Interviewer: What surface does the binder cover on this bacterial YbjN domain-containing protein?

Designer: A patch of strands and loops, with parts of helices alongside.

Interviewer: The target sequence is: MSVARDPTSLARIQGDVQPVTDDSLKATLDGMGYEPKKLSKGFLISIKRDSWTYYIQLVLSSDSSKLGFNSNLGAVESPEAVTAEQWKKLLVSNEDIDPSFFYFDESHKKLYLHRSLDNRSLSASFLRQQIDNFCANIKSTGDLWKFTK

The starting nanobody, numbered sequentially along its chain, is: QVQLQESGGGLVQAGGSLRLSCAASGNTFSDYIFGWYRQAPGKERELVASINFSGSTDYADSVKGRFTISRDNAKNTVYLQMNSLKPEDTAVYYCAAALAWTYRDEEELFKRRGYWGQGTQVTVSS

Co-folded model of the target and the binder:
């Protein structure tokens, strides 16, 4: 039955962009000039732009179906000292910055911005657009997380 | 949180070299970005060199080619190798640390979020 054919052969016939792997992701980021650093999971890039320095970890999910973006926005050593209004403003802003969202890593007391993309049709140009949009979300929300240290 | 202690300052003749060290105590050294600032009498502190957790460095124009910042995560120590020293390099040198996070370049990362050492004097005689 043709459904049982070699999956690689079907991908070559039907697709013009393959899912990224760690190797192809690194090569793509290198080609963009980002100089990725290998982490225990994924890669770290840094981008100096518009008086900002952005640190973005790019990591494939365990089944490689998603590509995640994480940016560490700082520590919150005393979460209880952050007001309810400050937390609410972050939560409210998530609607405006979709598909990015804030999350708090309670075990390490760090605030992050995160974005997750399906690992399909990830051309170099699309990935650059996603990175640019992610940086824009970090910049536009910067006043909301000034309480981090 | 991190505590920082500088060492290695002193008196040196122009053209000479010094190596400053910044010992960091506390957890998660590898998560910090480090910088060296200097402050001459009557002047504002200025960032001389920085190094992020990925090893990427940046330098003030006045020291490029002469100073090298480095870090040793195994020893929890940051270094500033200073070569070809000039009398205008005379200052108190401060080590600063901040968590390695996204930040606005226009705002000094270390000034807003930094932990600071006590400083070490470097004096360059002519």

Designer: Every structure and binding effect here is computed rather than measured. Each mutant is compared with the parent sequence, the best design so far. The starting nanobody has no reliable pose, so its contacts are unknown.

Interviewer: Does Asp31→Val/Arg104→Leu, in CDR1 and CDR3, gain or lose affinity?

Designer: It loses predicted affinity. Two charges give way to hydrophobic groups, but no dependable pose emerges to explain the loss.

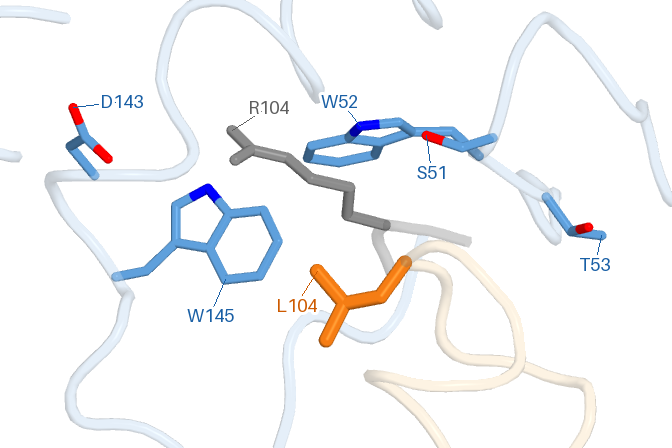
Arg104→Leu near target Trp52 and Asp143, with the old side chain gray, the new one orange and target residues blue. Each close-up shows one of several predicted models, with close polar atoms joined by dashes; the description keeps to bonds found in a majority of the models.

Interviewer: What is expected of Tyr103→Arg in CDR3?

Designer: Binding is likely impaired. With the pose still uncertain, the cause is unclear.

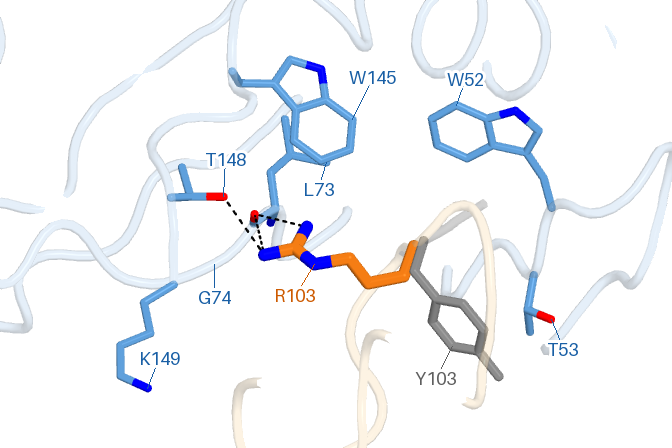
Tyr103→Arg near target Trp52, Thr53 and Trp145.

Interviewer: What does Arg113→Glu, also in CDR3, do to affinity?

Designer: It reduces it in the prediction. The charge reversal leaves the placement unresolved.

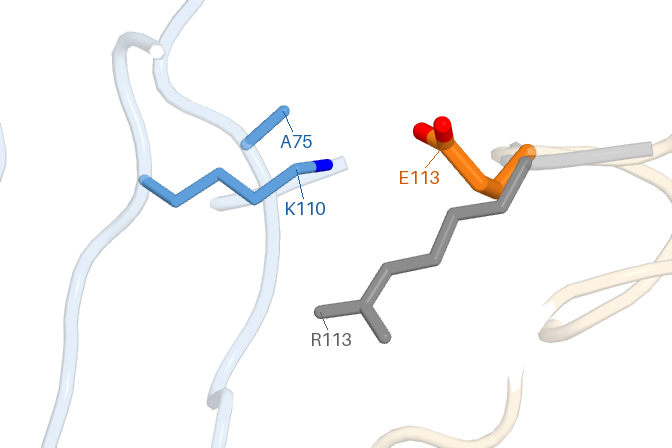
Arg113→Glu near target Ala75 and Lys110, with the old binder laid onto the new pose.

Interviewer: Is the CDR3 mutant Thr102→Trp/Asp105→Tyr stronger or weaker?

Designer: Predicted to be weaker. Adding two aromatic rings yields no trustworthy pose either.

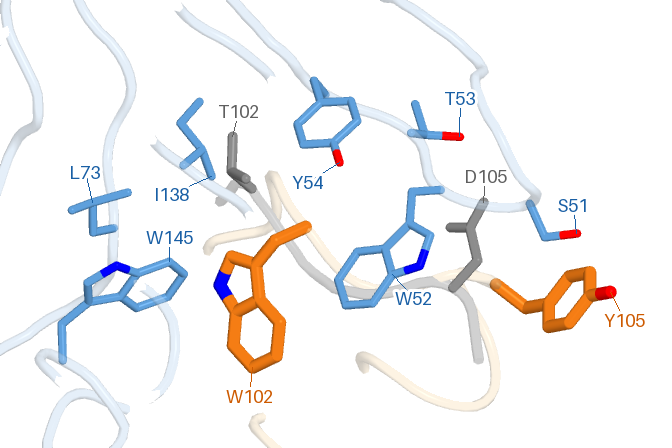
Thr102→Trp/Asp105→Tyr near target Trp52, Tyr54 and Leu73.

Interviewer: How does Leu99→Glu in CDR3 affect the bound state?

Designer: The modelled bound state is stabilised. A credible pose appears, with Glu99 forming a salt bridge to target Lys110. That charge pair plausibly anchors the loop as leucine could not. This becomes the parent sequence.

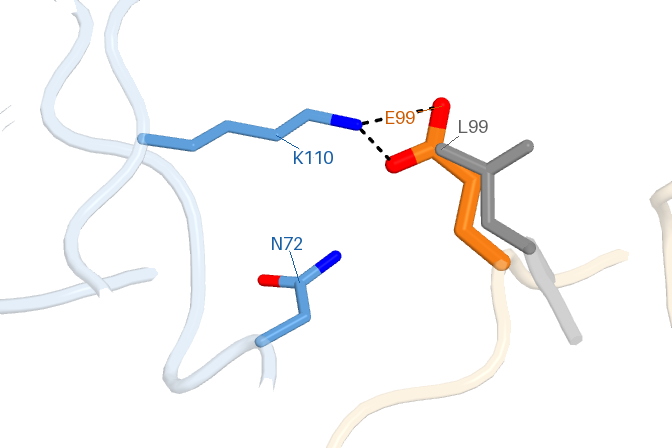
Leu99→Glu near target Asn72 and Lys110, with the old binder laid onto the new pose.

Interviewer: What about Trp101→Ile/Thr102→Pro?

Designer: In CDR3, Trp101 lies against target Asn72, Gly74 and Lys149. Thr102 touches target Trp52, Tyr54 and Leu73, and hydrogen-bonds to Ser71 and the backbones of Tyr55 and Asn72.

The mutant gains predicted affinity and is kept. Ile101 meets target Leu73 and Gly74, while Pro102 gives up the hydrogen bonds, retains the packing and reaches target Ile138. Binder Glu99 adds a hydrogen bond to target Asn72, and binder Tyr103 settles on target Tyr55. Better nonpolar fit may outweigh the lost bonds, including those from binder Arg104 and Asp105 to target Asp143 and Ser51.

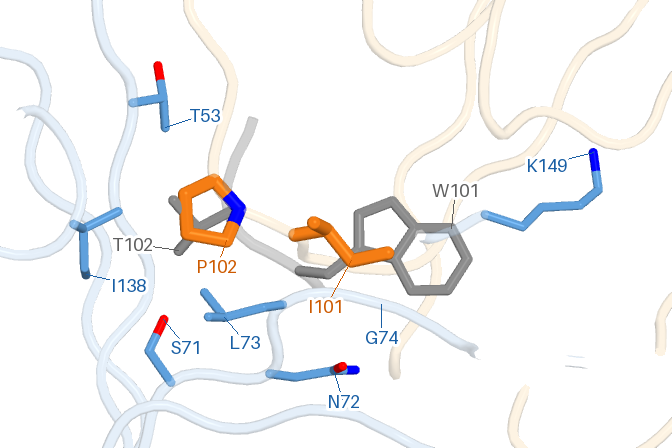
Trp101→Ile/Thr102→Pro near target Asn72, Leu73 and Ile138.

Interviewer: And Ala100→Ser/Ile101→Leu?

Designer: Ala100 rests on target Tyr55, and Ile101 on Leu73 and Gly74. Binding is likely impaired. Ser100 still touches that tyrosine, but Leu101 trades target Leu73 for Asn72, and binder Pro102 loses target Tyr54. The loop may sit less snugly, though either edit could be responsible.

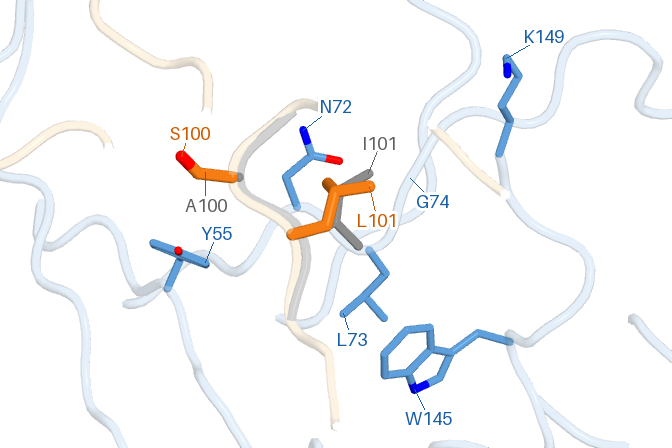
Ala100→Ser/Ile101→Leu near target Tyr55, Asn72 and Leu73.

Interviewer: What does Asn52→His in CDR2 do?

Designer: Asn52 only grazes target Ser46. The edit leaves predicted affinity about the same. Histidine packs against target Tyr55 and hydrogen-bonds to it, apparently without net benefit, so asparagine stays.

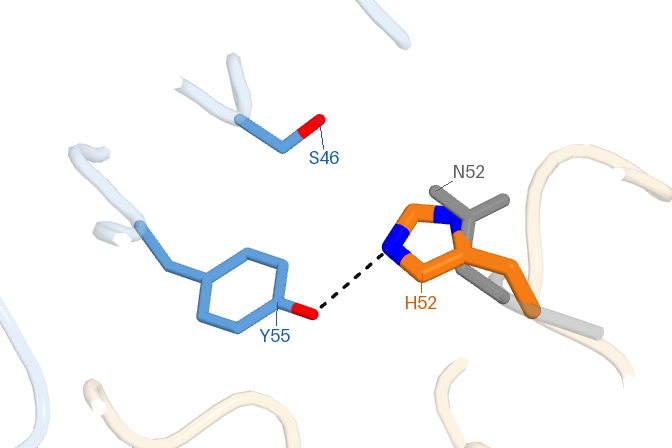
Asn52→His near target Ser46 and Tyr55.

Interviewer: Is Pro102→Thr/Glu107→Arg stronger or weaker?

Designer: Pro102 nestles among target Trp52, Tyr54, Leu73 and Ile138, while Glu107, further along CDR3, has no lasting contact. The mutant is predicted to be weaker. Threonine recovers its hydrogen bonds but misses target Ile138, and binder Glu99 loses its bond to target Asn72. This suggests proline suits the hydrophobic site better, although Arg107 could matter even without steady contact.

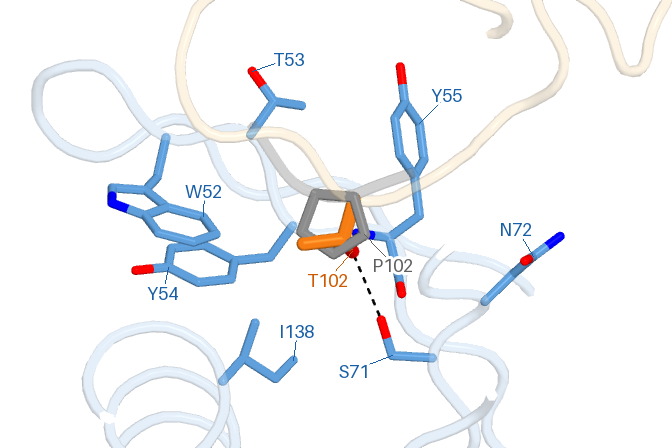
Pro102→Thr near target Trp52, Tyr54, Asn72 and Ile138.

Interviewer: How does Ser54→Asn/Ala100→Pro affect the bound state?

Designer: Binder Ser54, in CDR2, has no regular partner, and Ala100 touches target Tyr55. The computed bound state is stabilised, and both edits carry forward. Asn54 hydrogen-bonds to the backbone of target Glu35, while Pro100 keeps the tyrosine contact and may stiffen CDR3. Their contributions cannot be separated.

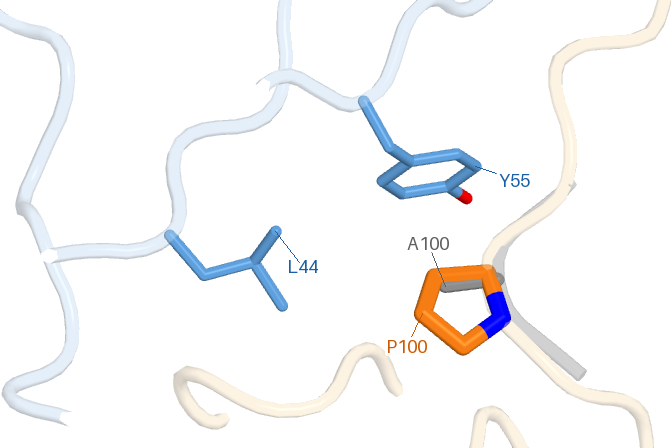
Ala100→Pro near target Leu44 and Tyr55.

Interviewer: Does Pro102→Ile/Tyr103→Val gain or lose affinity?

Designer: Pro102 occupies its hydrophobic site. Tyr103 lies on target Thr53 and Tyr55, with a backbone pairing and another hydrogen bond to Thr53.

The predicted loss is large. Ile102 touches more of the target, including Trp145, but Val103 keeps only the backbone pairing. Binder Arg112 and Arg113 also lose hydrogen bonds to target Lys146 and Thr148. Losing the aromatic ring, proline's rigidity or both probably outweighs the extra packing.

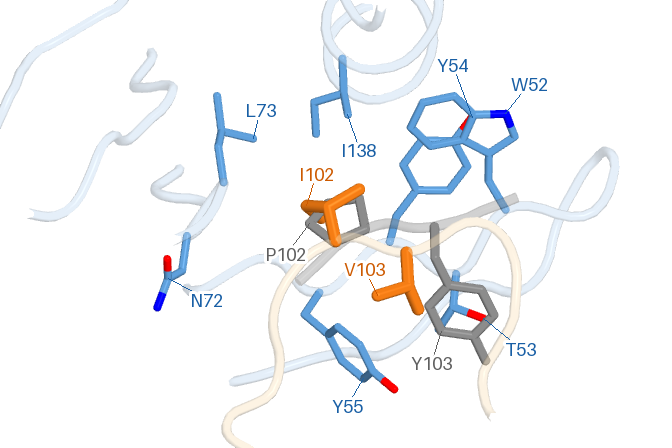
Pro102→Ile/Tyr103→Val near target Trp52, Thr53, Tyr55 and Leu73.

Interviewer: What is expected of Arg104→Gly/Glu108→Asp?

Designer: In CDR3, Arg104 leans on target Trp52 and Glu108 holds no steady contact. Binding is likely improved, making this the parent sequence. Gly104 just brushes target Ser51 and Trp52, and Asp108 forms a salt bridge with target Lys146. Glycine may let the loop turn more easily, or the new charge pair may help.

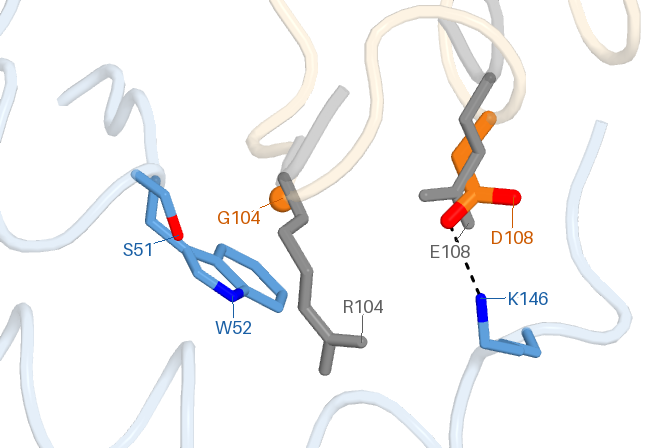
Arg104→Gly/Glu108→Asp near target Ser51, Trp52 and Lys146.

Interviewer: What does Gly104→Phe do?

Designer: From glycine's faint contact with target Ser51 and Trp52, the edit reduces predicted affinity. Phenylalanine packs against both, but binder Asp108 loses its salt bridge. Flexibility or small size seems more useful here than added contact.

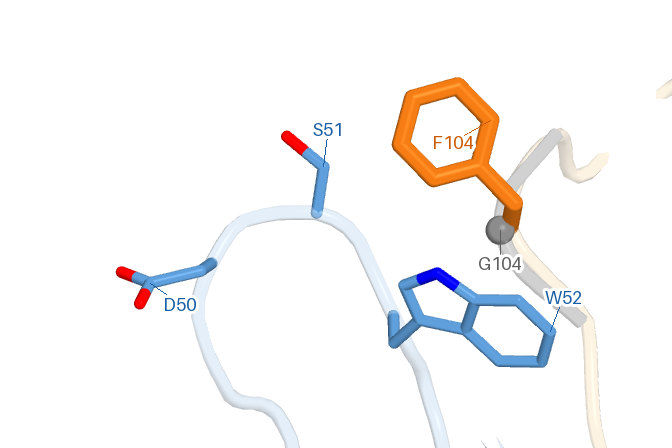
Gly104→Phe near target Asp50, Ser51 and Trp52.

Interviewer: Is Pro100→Thr/Tyr103→Arg stronger or weaker?

Designer: Both original residues touch target Tyr55, and Tyr103 also packs and pairs backbones with target Thr53. The prediction is weaker. Thr100 retains its contact, but Arg103 keeps only the backbone pairing. Binder Ser30 and Asp31 release target Lys37, and binder Asn52 loses a hydrogen bond to target Ser46. Every mutant lacking Tyr103 so far fares worse, suggesting the ring matters, though losing proline may contribute.

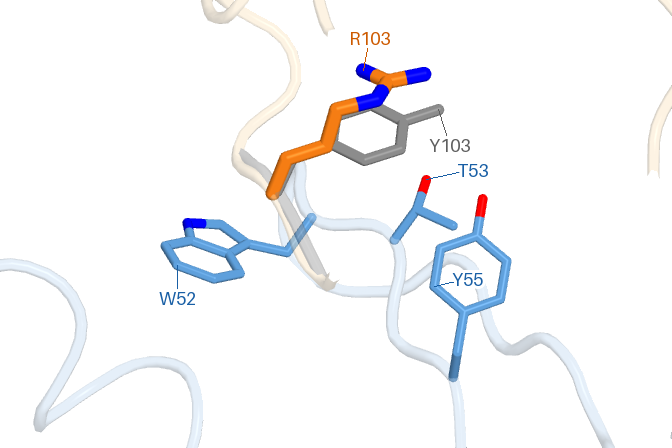
Tyr103→Arg near target Trp52, Thr53 and Tyr55.

Interviewer: How does Glu107→Asp/Arg113→Lys affect the bound state?

Designer: Glu107 has no stable partner. Arg113 hydrogen-bonds to target Thr148, including its backbone, and lies against Lys149. The modelled bound state is stabilised, and both edits stay.

Asp107 likewise finds no partner, while Lys113 keeps those contacts except the backbone bond. Binder Asn52 and Tyr103 gain hydrogen bonds to target Tyr55 and Thr53 respectively, but the Asp108 salt bridge disappears. The contacts offer no clear explanation.

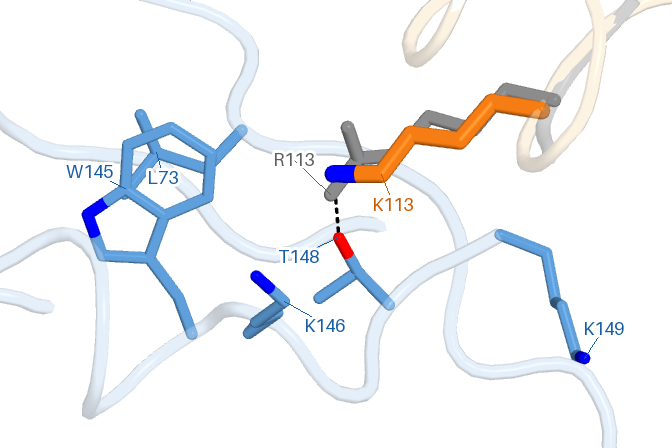
Arg113→Lys near target Lys146, Thr148 and Lys149.

Interviewer: Which design comes out best overall?

Designer: That one, with a confident modelled interface and far better predicted binding than the start: QVQLQESGGGLVQAGGSLRLSCAASGNTFSDYIFGWYRQAPGKERELVASINFNGSTDYADSVKGRFTISRDNAKNTVYLQMNSLKPEDTAVYYCAAAEPIPYGDEDDLFKRKGYWGQGTQVTVSS

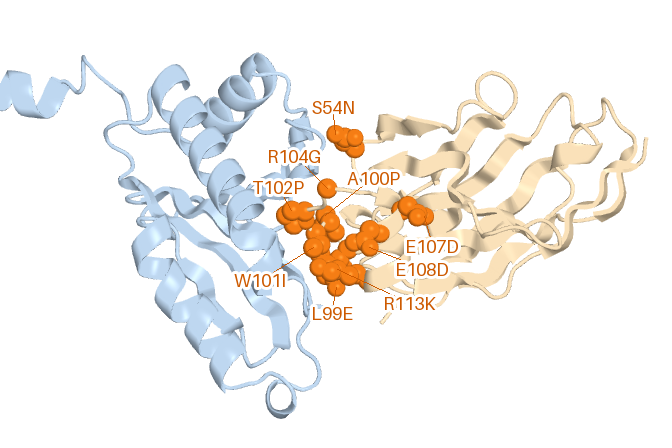
The final complex, with the target pale blue, the binder pale orange and side chains that differ from the start as orange spheres.

Interviewer: What does this target want from a binder?

Designer: The predictions favor a CDR3 anchored by an acid at 99, facing target Lys110 and Asn72. Compact nonpolar residues follow: Pro100 on target Tyr55, Ile101 on target Leu73 and Gly74, and Pro102 among target Trp52, Tyr54, Leu73 and Ile138. Then come aromatic Tyr103, across target Thr53 and Tyr55, and glycine at 104.

Around that core, binder Ser30 and Asp31 offer polar partners to target Lys37, while binder Ile33, Asn52 and Phe53 gather around target Tyr55. The long basic side chains of binder Arg112 and Lys113 meet target Lys146, Thr148 and Lys149.

The predictions argue against replacing binder Tyr103, putting bulk at 104 or an acid at 113, and assuming that more contacts mean tighter binding.